# Designing a binder for a bacterial tyrosine phosphatase domain

The target is a tyrosine specific protein phosphatases domain-containing protein from Bacteria.

Target sequence: MSACAKRWWVLLLLFAALPFAWPQQETGNPGLPRFARVADGLYRSGQPDEAGFRYLARLGIRTVIDLRGPGERAAAERALVESLGMRYVNVPLSGWRRPRDEEIHRILTIIADPASRPVLIHCRRGADRTGVVIALYRILFEGWEPERAYREMRAFGFRWYLRGMKRYVWEAPERLRASLPVTAHP

Starting binder sequence: EEKLSDDTVDRIMSEQFRKAGSMDPEDEEAKEKFKEGLERNGFSAKTAQHMLDLYLDIKEDGYDDFEEEE

Co-folded model of the target and the binder:
């Protein structure tokens, strides 16, 4: 843990009268890349390290959704997350191709379930795969236009040449609305 | 490079990733050929490097199928 990270956080807190508790902040734990609160009970990040998972447990996270591939890393992450009292769900997404509707549907169903919340969703960088999922959440549950959701993806580091994922953000909402029980429109 | 159509970008990436499907991550010559292929298809050297980084990250995850089905 770097002393510089703690000093940076402290200085930012001195001006915390502004509504600026944003993902660029070090959380006092450098193991949560691109960490941000998306909405009440929903958080996003890149790959947490062990200190990052301990922080998530202290924050009260109930469910960790891991979008990375299965295998030894995922098994080790499950063991750690569960040892800290949190639920672990692995929903692997392609690192470069558009996701399948079934994958997104499963993830959004977990996010919408109050028993799962608060949720932390992550991939490796917290930008591409995580970005697409959060974009669909914004569109389907918060009524955002796809262009606005895509700008948020880019702000979190989504890679511009992943055109299949980009197009998915525009194309999938109509199909997904038909299969989801509730949207976030008034 | 950003002027390439979505379909063209997808096709070029799919083809280059498929060609690289068994690349040894320690093989510097193979990495350079990967980037040269992307540059020949109109991507900048910077973007080609970032696409190589993406490929190596995906391979480390061990999940994606780069369309090698044999």
């Amino acid at each position: 843990m770097s002393a510089c990270a703690k000093r940076w956080w402290v200085l930012l807190l001195l001006f915390a009268a502004l509504p600026f508790a944003w993902p660029q902040q070090e959380t006092g734990n450098p193991g949560l890349p691109r960490f941000a609160r998306v909405a009440d009970g929903l958080y996003r990040s890149g790959q947490p390290d062990e200190a990052g998972f301990r922080y998530l447990a202290r924050l009260g996270i109930r469910t960790v959704i891991d979008l990375r591939g299965p295998g030894e890393r995922a098994a080790a992450e499950r063991a750690l997350v569960e040892s800290l009292g949190m639920r672990y769900v692995n929903v692997p997404l392609s690192g470069w191709r558009r996701p399948r509707d079934e994958e997104i549907h499963r993830i959004l169903t977990i996010i919408a379930d109050p028993a799962s919340r608060p949720v932390l969703i992550h991939c490796r960088r917290g930008a591409d795969r995580t970005g697409v999922v959060i974009a669909l959440y914004r569109i389907l549950f918060e009524g955002w236009e796809p262009e606005r959701a895509y700008r948020e993806m880019r702000a979190f580091g989504f890679r511009w040449y992943l055109r299949g994922m980009k197009r998915y953000v525009w194309e999938a909402p109509e199909r997904l609305r038909a299969s989801l029980p509730v949207t976030a429109h008034p | 490079e950003e002027k390439l159509s979505d379909d063209t970008v997808d096709r070029i990436m799919s083809e280059q990733f498929r060609k690289a499907g068994s690349m040894d991550p320690e093989d510097e010559e193979a990495k350079e050929k990967f980037k040269e292929g992307l540059e020949r298809n109109g991507f900048s050297a910077k973007t080609a490097q970032h696409m190589l980084d993406l490929y190596l990250d995906i391979k480390e995850d061990g999940y994606d199928d780069f369309e090698e089905e044999e």

Every structure and every outcome below is computed, inferred from a structure prediction model and not measured in a lab.

## Trial 1: E2N, V9S, Y63R

Set against the starting design, the binder carrying E2N, V9S and Y63R is predicted to have a far worse interface, so the start remains the running best. In the start, binder E2 sits in the leading loop against target W160, V9 lies on the first helix against Y161 and R163, and Y63, in the loop after the third helix, rests on G69, P70, P92, L93 and S94. With the mutations, the model finds no placement trustworthy enough to read contacts from. One likely problem is Y63R, which trades a broad aromatic ring for a positive charge at a site already rich in target arginines, but the three changes can't be separated.

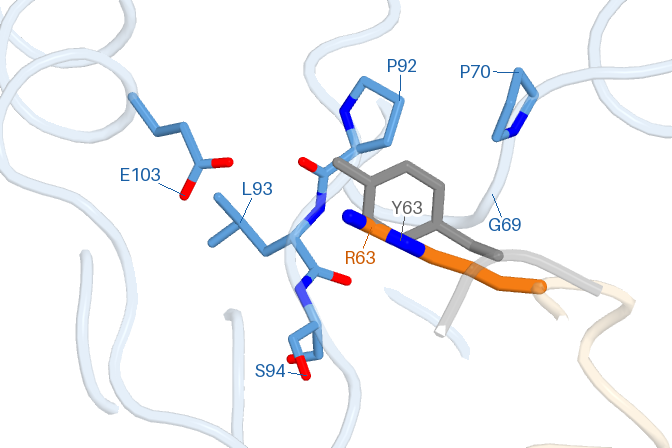
Y63R in close-up, with the old side chain in gray, the new one in orange and target residues including G69, P70, P92, L93 and S94 in blue. The close-ups each come from a single predicted structure, whose polar contacts are dashed; some don't hold up in repeat predictions, and the text doesn't count them.

## Trial 2: V9F, D10N, M13I

These three neighbors on the first helix change together, and the predicted effect on the binder's hold is a looser one. The running best stays. F9 still touches Y161 and R163, as V9 did. D10 loses its salt bridge with target R167, since asparagine has no charge, and N10 leans on W96 instead. M13 had reached W96, Y161 and L162, while I13 keeps only W96. Elsewhere, binder L54 picks up W96 and Y161, but E1 and F43 both let go of W160. The shorter reach of isoleucine at position 13 may be part of the cost.

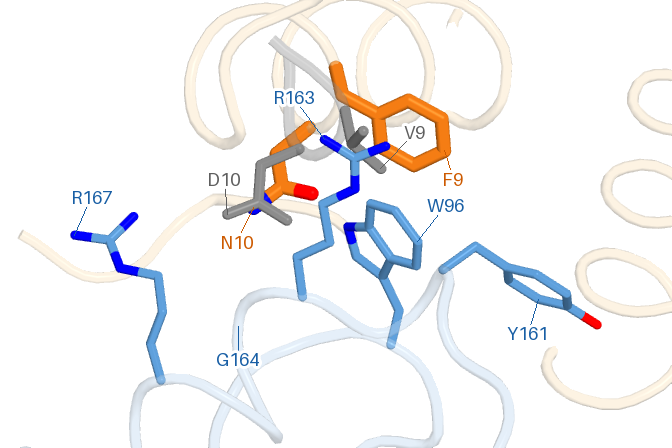
V9F and D10N beside target residues W96, Y161, R163, G164 and R167.

## Trial 3: L4I, Y63H

The binder with L4I and Y63H is predicted to hold the target about as tightly as the running best does, and it is not carried forward. L4, in the leading loop, meets R163 through its backbone, and I4 keeps that hydrogen bond. H63 still rests on G69, P70, P92 and L93, giving up only S94. Binder D61, nearby on the third helix, gains a side-chain hydrogen bond to the backbone of G69. Histidine is smaller than tyrosine but also has a flat aromatic ring, which may be why it can stand in here.

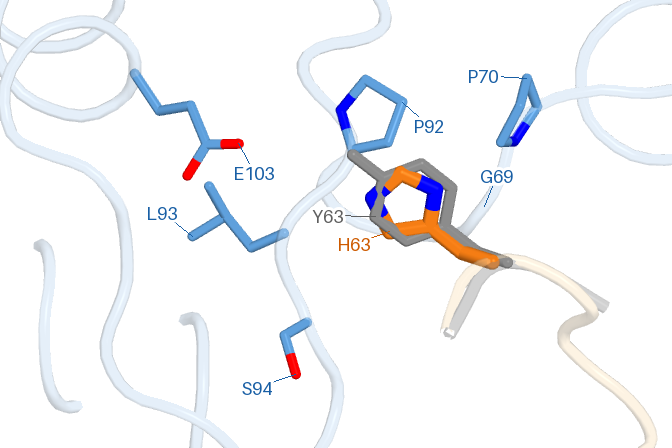
Y63H beside target residues G69, P70, P92, L93 and S94.

## Trial 4: E2Y, I58T, Y63S

With E2Y, I58T and Y63S in place, the interface is likely worse than that of the running best, which is kept. S63 makes a hydrogen bond to target R129 but abandons the whole patch that Y63 covered, from G69 to S94. I58, on the third helix, had been pressed against G95 and W96, and T58 makes only marginal contact with them. Y2 finds no lasting partner, and the backbone bond from L4 to R163 goes too. A plausible reading is that one polar contact doesn't repay the loss of so much greasy and aromatic surface.

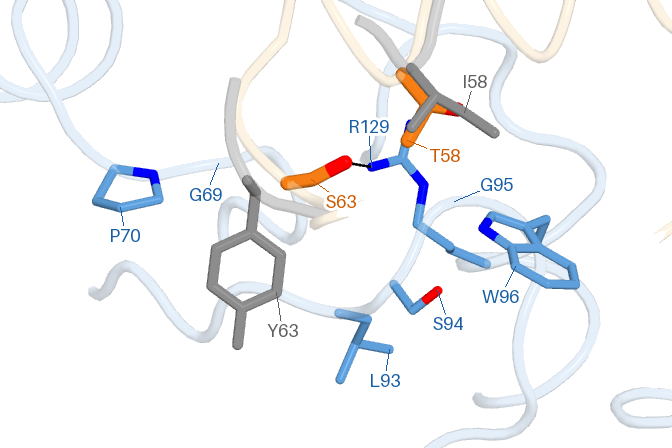
Y63S and I58T beside target residues including G69, P70, L93, G95, W96 and R129.

## Trial 5: S14G, D64E, F66P

The predicted effect of S14G, D64E and F66P together is a much looser hold, and the running best is unchanged. S14, on the first helix, and F66, in the tail, both rest on target W96. G14 has almost nothing left to offer it, and P66 does no more than graze R100. D64, in the loop after the third helix, hydrogen-bonds to S94 and to the backbone of G95 while lying against S94 and W96. E64 keeps the charge but loses all of that. The extra length of glutamate may not suit this spot, though the trial can't assign blame.

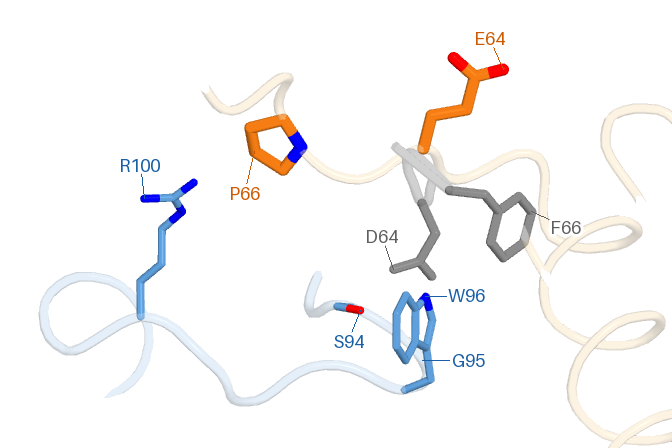
D64E and F66P beside target residues S94, G95, W96 and R100.

## Trial 6: D6E, E60D, D64S

The variant with D6E, E60D and D64S is predicted to bind far more loosely, so it is dropped. Two of the swaps hold on to their charge pairs: E6, on the first helix, bridges both R163 and R167, and D60, on the third, still bridges R124. S64, however, has no steady contact. Binder D65 partly fills in with hydrogen bonds to S94 and W96, and D61 gains one to the backbone of G69, while E2 and L4 lose their backbone bonds to R163. Serine is shorter than aspartate and uncharged, which may explain why position 64 goes quiet.

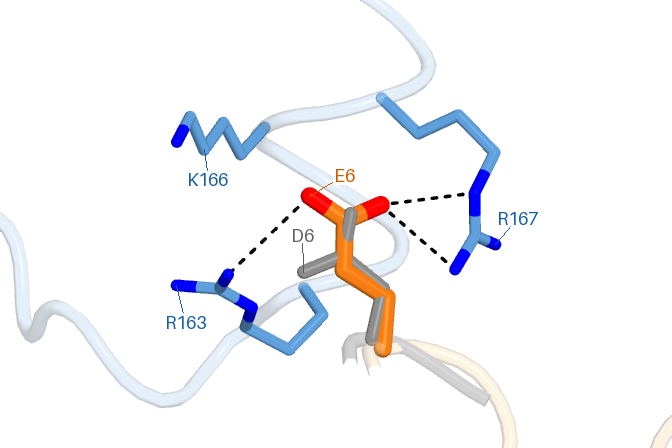
D6E beside target residues R163, K166 and R167.

## Trial 7: V9I, D61E, E70A

The interface of the binder with V9I, D61E and E70A is likely better than that of the running best, and all three mutations are carried forward. I9 keeps V9's contacts with Y161 and R163. D61, on the third helix, was already paired with target R68 and R129. E61 keeps both salt bridges, adds G69 to its packing and hydrogen-bonds to that residue's backbone. E70, at the end of the chain, touches nothing before or after the change to alanine. The backbone bonds from E2 and L4 to R163 disappear, while E68's backbone gains one to R97. Glutamate's longer acidic side chain may be what lets position 61 reach more.

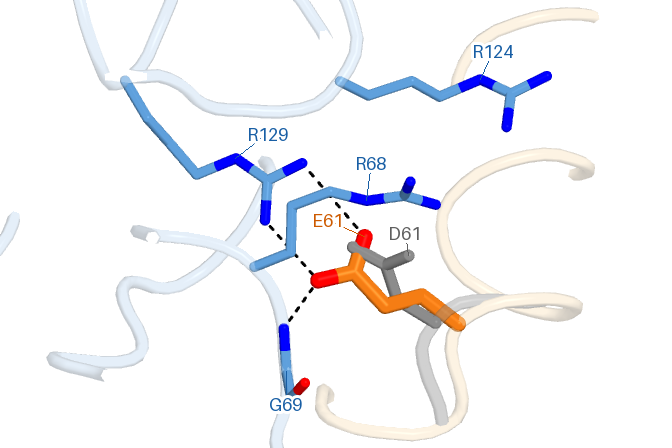
D61E beside target residues R68, G69, R124 and R129.

## Trial 8: K3I, H50V, E61W

Putting K3I, H50V and E61W into the new running best is predicted to loosen its hold greatly, and none of them is kept. K3 had no steady contact to lose. H50, on the third helix, sits on Y161 and bonds to it through its backbone. E61 is the acid between R68 and R129. The modelled complex is too uncertain to show what replaces these contacts. Tryptophan can't supply the negative charge that pairs with two arginines, so E61W is a reasonable suspect, but not a proven one.

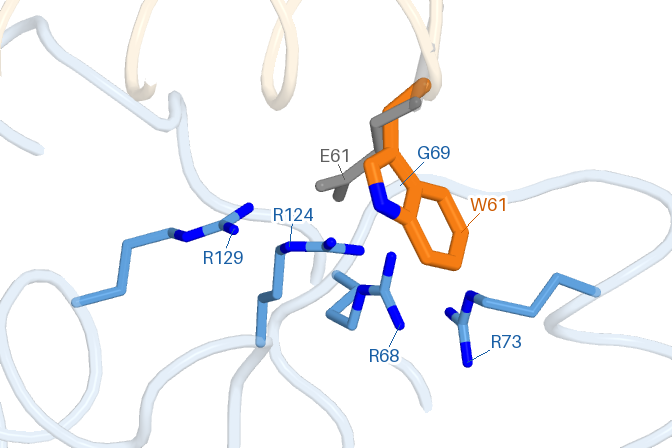
E61W, laid onto the earlier design's pose, beside target residues including R68, G69, R73 and R129.

## Trial 9: D6E, E61Q, Y63R

The binder with D6E, E61Q and Y63R is predicted to bind the target far more loosely than the running best, which stands. Before the change, D6 bridges R163 and R167, E61 bridges R68 and R129, and Y63 covers the patch from G69 to S94. Afterward, the model offers no reliable arrangement to compare. E61Q has nearly the shape of glutamate without its charge, and Y63R again puts a positive side chain where an aromatic one had been. Both changes weaken the match to an arginine-rich surface, which may contribute to the drop.

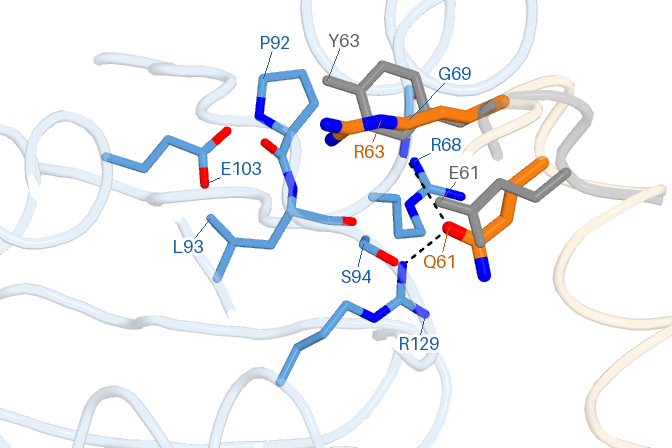
Y63R and E61Q beside target residues including R68, G69, P92, L93 and R129.

## Trial 10: D57E, E61K, D64E

For D57E, E61K and D64E combined, the predicted interface is likely far worse than that of the running best, and the design stays as it was. D57, on the third helix, pairs with R124 and R159, and D57E at least preserves its charge. D64E repeats a swap already tried in other company. E61K is the most drastic of the three, turning a negative side chain positive beside R68 and R129. Repulsion there is a fair guess at the trouble, but with no dependable pose the contacts can't confirm it.

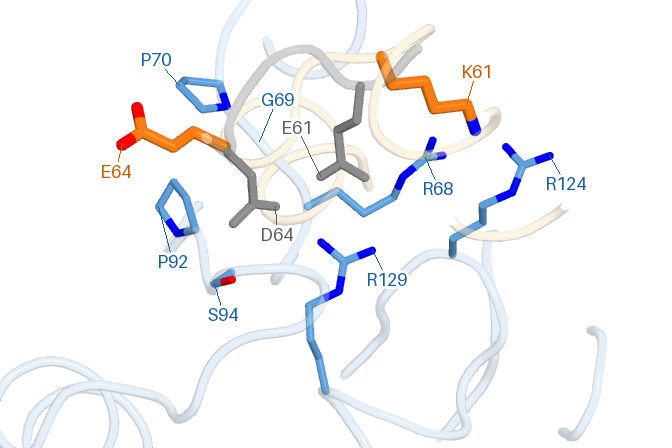
D64E and E61K, laid onto the earlier design's pose, beside target residues including R68, G69, S94 and R129.

## Trial 11: E1D, H50S

Changing E1 to aspartate and H50 to serine has a predicted effect of tightening the binder's hold, and both mutations are carried forward. D1, at the very start of the chain, no longer rests on W160 as E1 did. S50 keeps the backbone hydrogen bond to Y161 and the packing against it, and adds a second hydrogen bond from its side chain. Next door, M51 gains a backbone bond to Y161, and in the tail E68 now packs against R97 and forms a salt bridge with it. Serine's small polar side chain seems to suit the spot beside the tyrosine, though E1D came along with it.

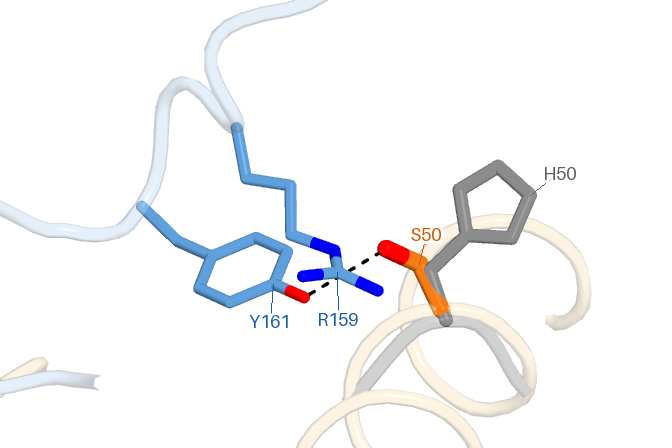
H50S beside target residues R159 and Y161.

## Trial 12: D6E, M13F

The version with D6E and M13F is predicted to bind more loosely, so the running best holds. F13 touches W96 and Y161, as M13 did, and adds L162. E6 keeps its pairing with R163 but loses both its packing and its salt bridge with R167. D1 returns to W160, while F66 comes off W96 and E68 no longer packs on R97. The gain at L162 evidently doesn't make up the difference in the model. The loosened aromatic contact at W96 may matter, but the contacts don't settle the question.

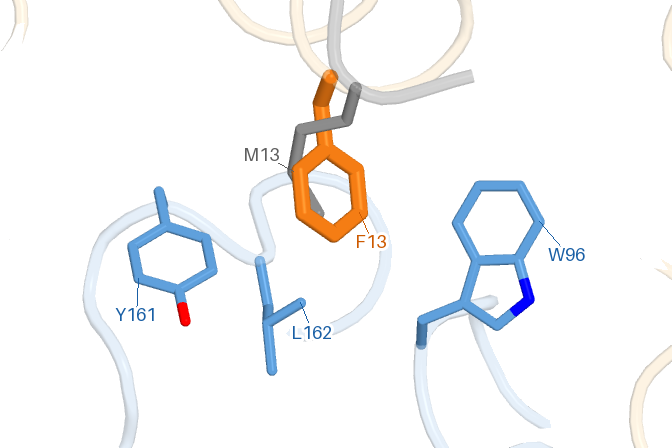
M13F beside target residues W96, Y161 and L162.

## Trial 13: M13L, T47F, E68D

With M13L, T47F and E68D, the interface is likely far worse than that of the running best, and nothing is carried over. L13 keeps W96 but loses Y161. F47, on the third helix, still covers W160 and Y161, just as T47 did. D68 barely meets R97, although D65 takes up a salt bridge with that arginine. F43 leaves W160, and E61 no longer packs on G69. Leucine's shorter reach may hurt at position 13, yet the size of the drop is more than these contacts explain.

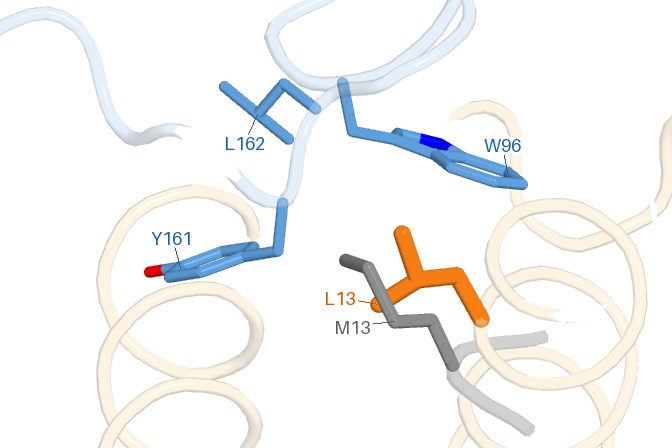
M13L beside target residues W96, Y161 and L162.

## Trial 14: F17D, E67S

The predicted effect of F17D and E67S is a looser hold, and the running best is retained. F17, on the first helix, lies against W96, but D17 has no steady contact at all. S67, in the tail, gains a backbone hydrogen bond to R97 where E67 had nothing. L54 moves onto W96, and E60 packs on and bridges R73. Against those gains, D10 loses R167, M13 loses Y161 and D57 loses its bridge to R159. A small charged side chain is a poor substitute for an aromatic ring facing tryptophan, which probably accounts for some of the loss.

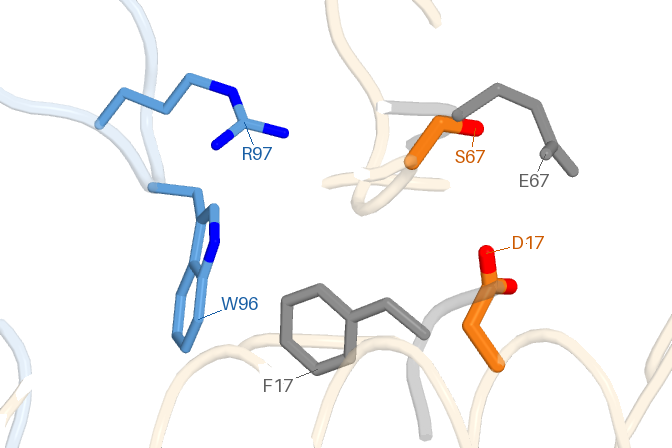
E67S and F17D beside target residues W96 and R97.

## Trial 15: D6Y, I9V, D64K

The binder with D6Y, I9V and D64K is predicted to hold the target far more loosely, and it is set aside. Y6 lies across R163, G164 and R167 but has no charge to bridge them. V9 keeps only Y161, where I9 also reached W160 and R163. K64 finds no lasting contact. D1 regains W160, E2 bridges R154 and E60 packs on R73, but D10 loses its bridge to R167, and E61 loses both its bridge to R68 and its packing on G69. Two acids have gone from a surface full of arginines, one of them replaced by a positive lysine, which is a likely part of the problem.

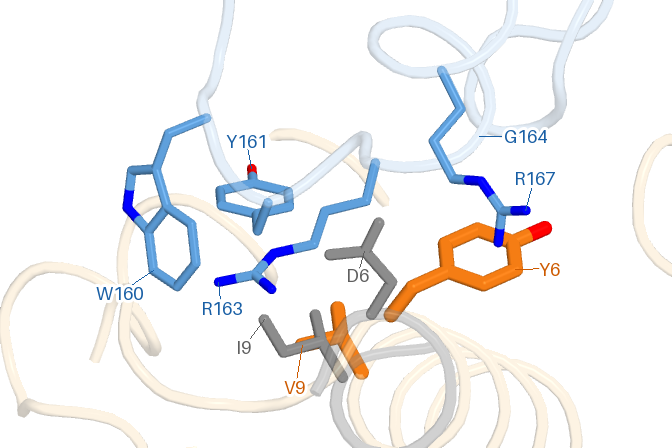
D6Y and I9V beside target residues W160, Y161, R163, G164 and R167.

## Trial 16: D10Q, E60N

The interface with D10Q and E60N is likely equal to that of the running best, so the change isn't adopted. Q10 gives up the salt bridge with R167 for faint contact with W96, R163 and G164, and N60 loses its pairing with R124. D6 drops its bridge to R167, and E68 lets go of R97. In exchange, D65 and E69 form salt bridges with R97, and E67 adds a backbone hydrogen bond to it. Other acids in the tail may be making up for the lost charge pairs.

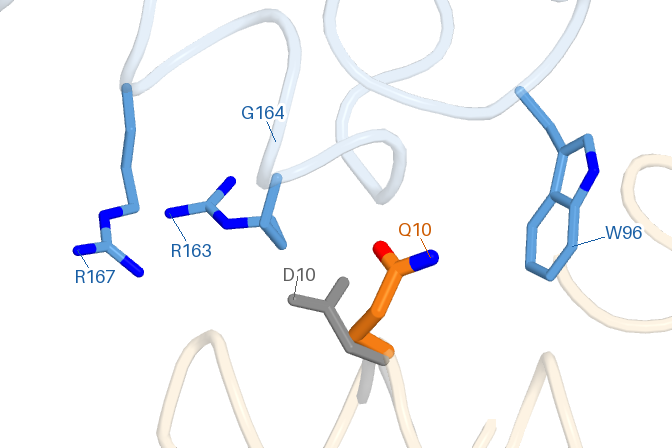
D10Q beside target residues W96, R163, G164 and R167.

## The best design overall

The best design is the one from trial 11. It differs from the start by E1D, V9I, H50S, D61E and E70A, and is predicted to bind better than the start.

Final binder sequence: DEKLSDDTIDRIMSEQFRKAGSMDPEDEEAKEKFKEGLERNGFSAKTAQSMLDLYLDIKEEGYDDFEEEA

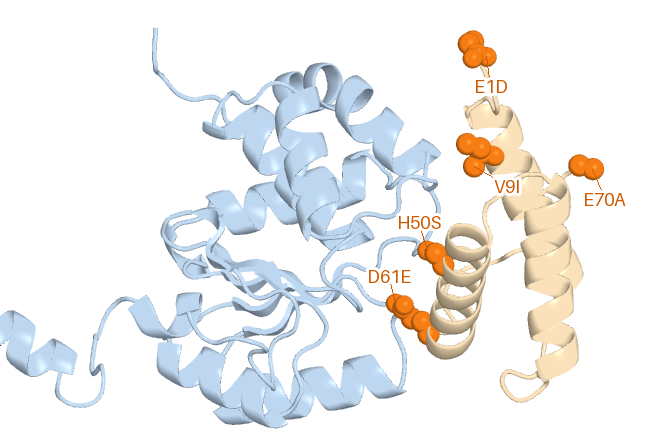
The whole final complex, with the target in pale blue, the binder in pale orange and the side chains that differ from the start as orange spheres.

## What this target wants from a binder

The predictions favor acids facing the target's arginines. Position 61 is the clearest case: glutamate came in with a gain, while tryptophan, glutamine and lysine all appeared in trials that fell far behind. Aspartate is the safer choice at position 6, since neither glutamate nor tyrosine ever appeared in a variant that kept pace. The same holds at 64, where glutamate, serine and lysine all came with large losses. Not every salt bridge is essential, though, as positions 10 and 60 could lose theirs together at little predicted cost.

Around W96 and Y161, the predictions favor greasy and aromatic side chains. Phenylalanine at 17 and 66, isoleucine at 58 and methionine at 13 all belong to the best design, and no trial that replaced one of them held level. Isoleucine at 9 is favored over the serine, phenylalanine and valine tried there. Position 63 wants an aromatic ring: histidine roughly held level, while serine and arginine did not. At 50, beside Y161, a small polar serine looks better than histidine, and valine came with a large loss.

What to avoid is positive charge near the arginines, and small or charged replacements where a ring faces W96. Nearly all these mutations were tried in groups, so each lesson is a lean, not a proof.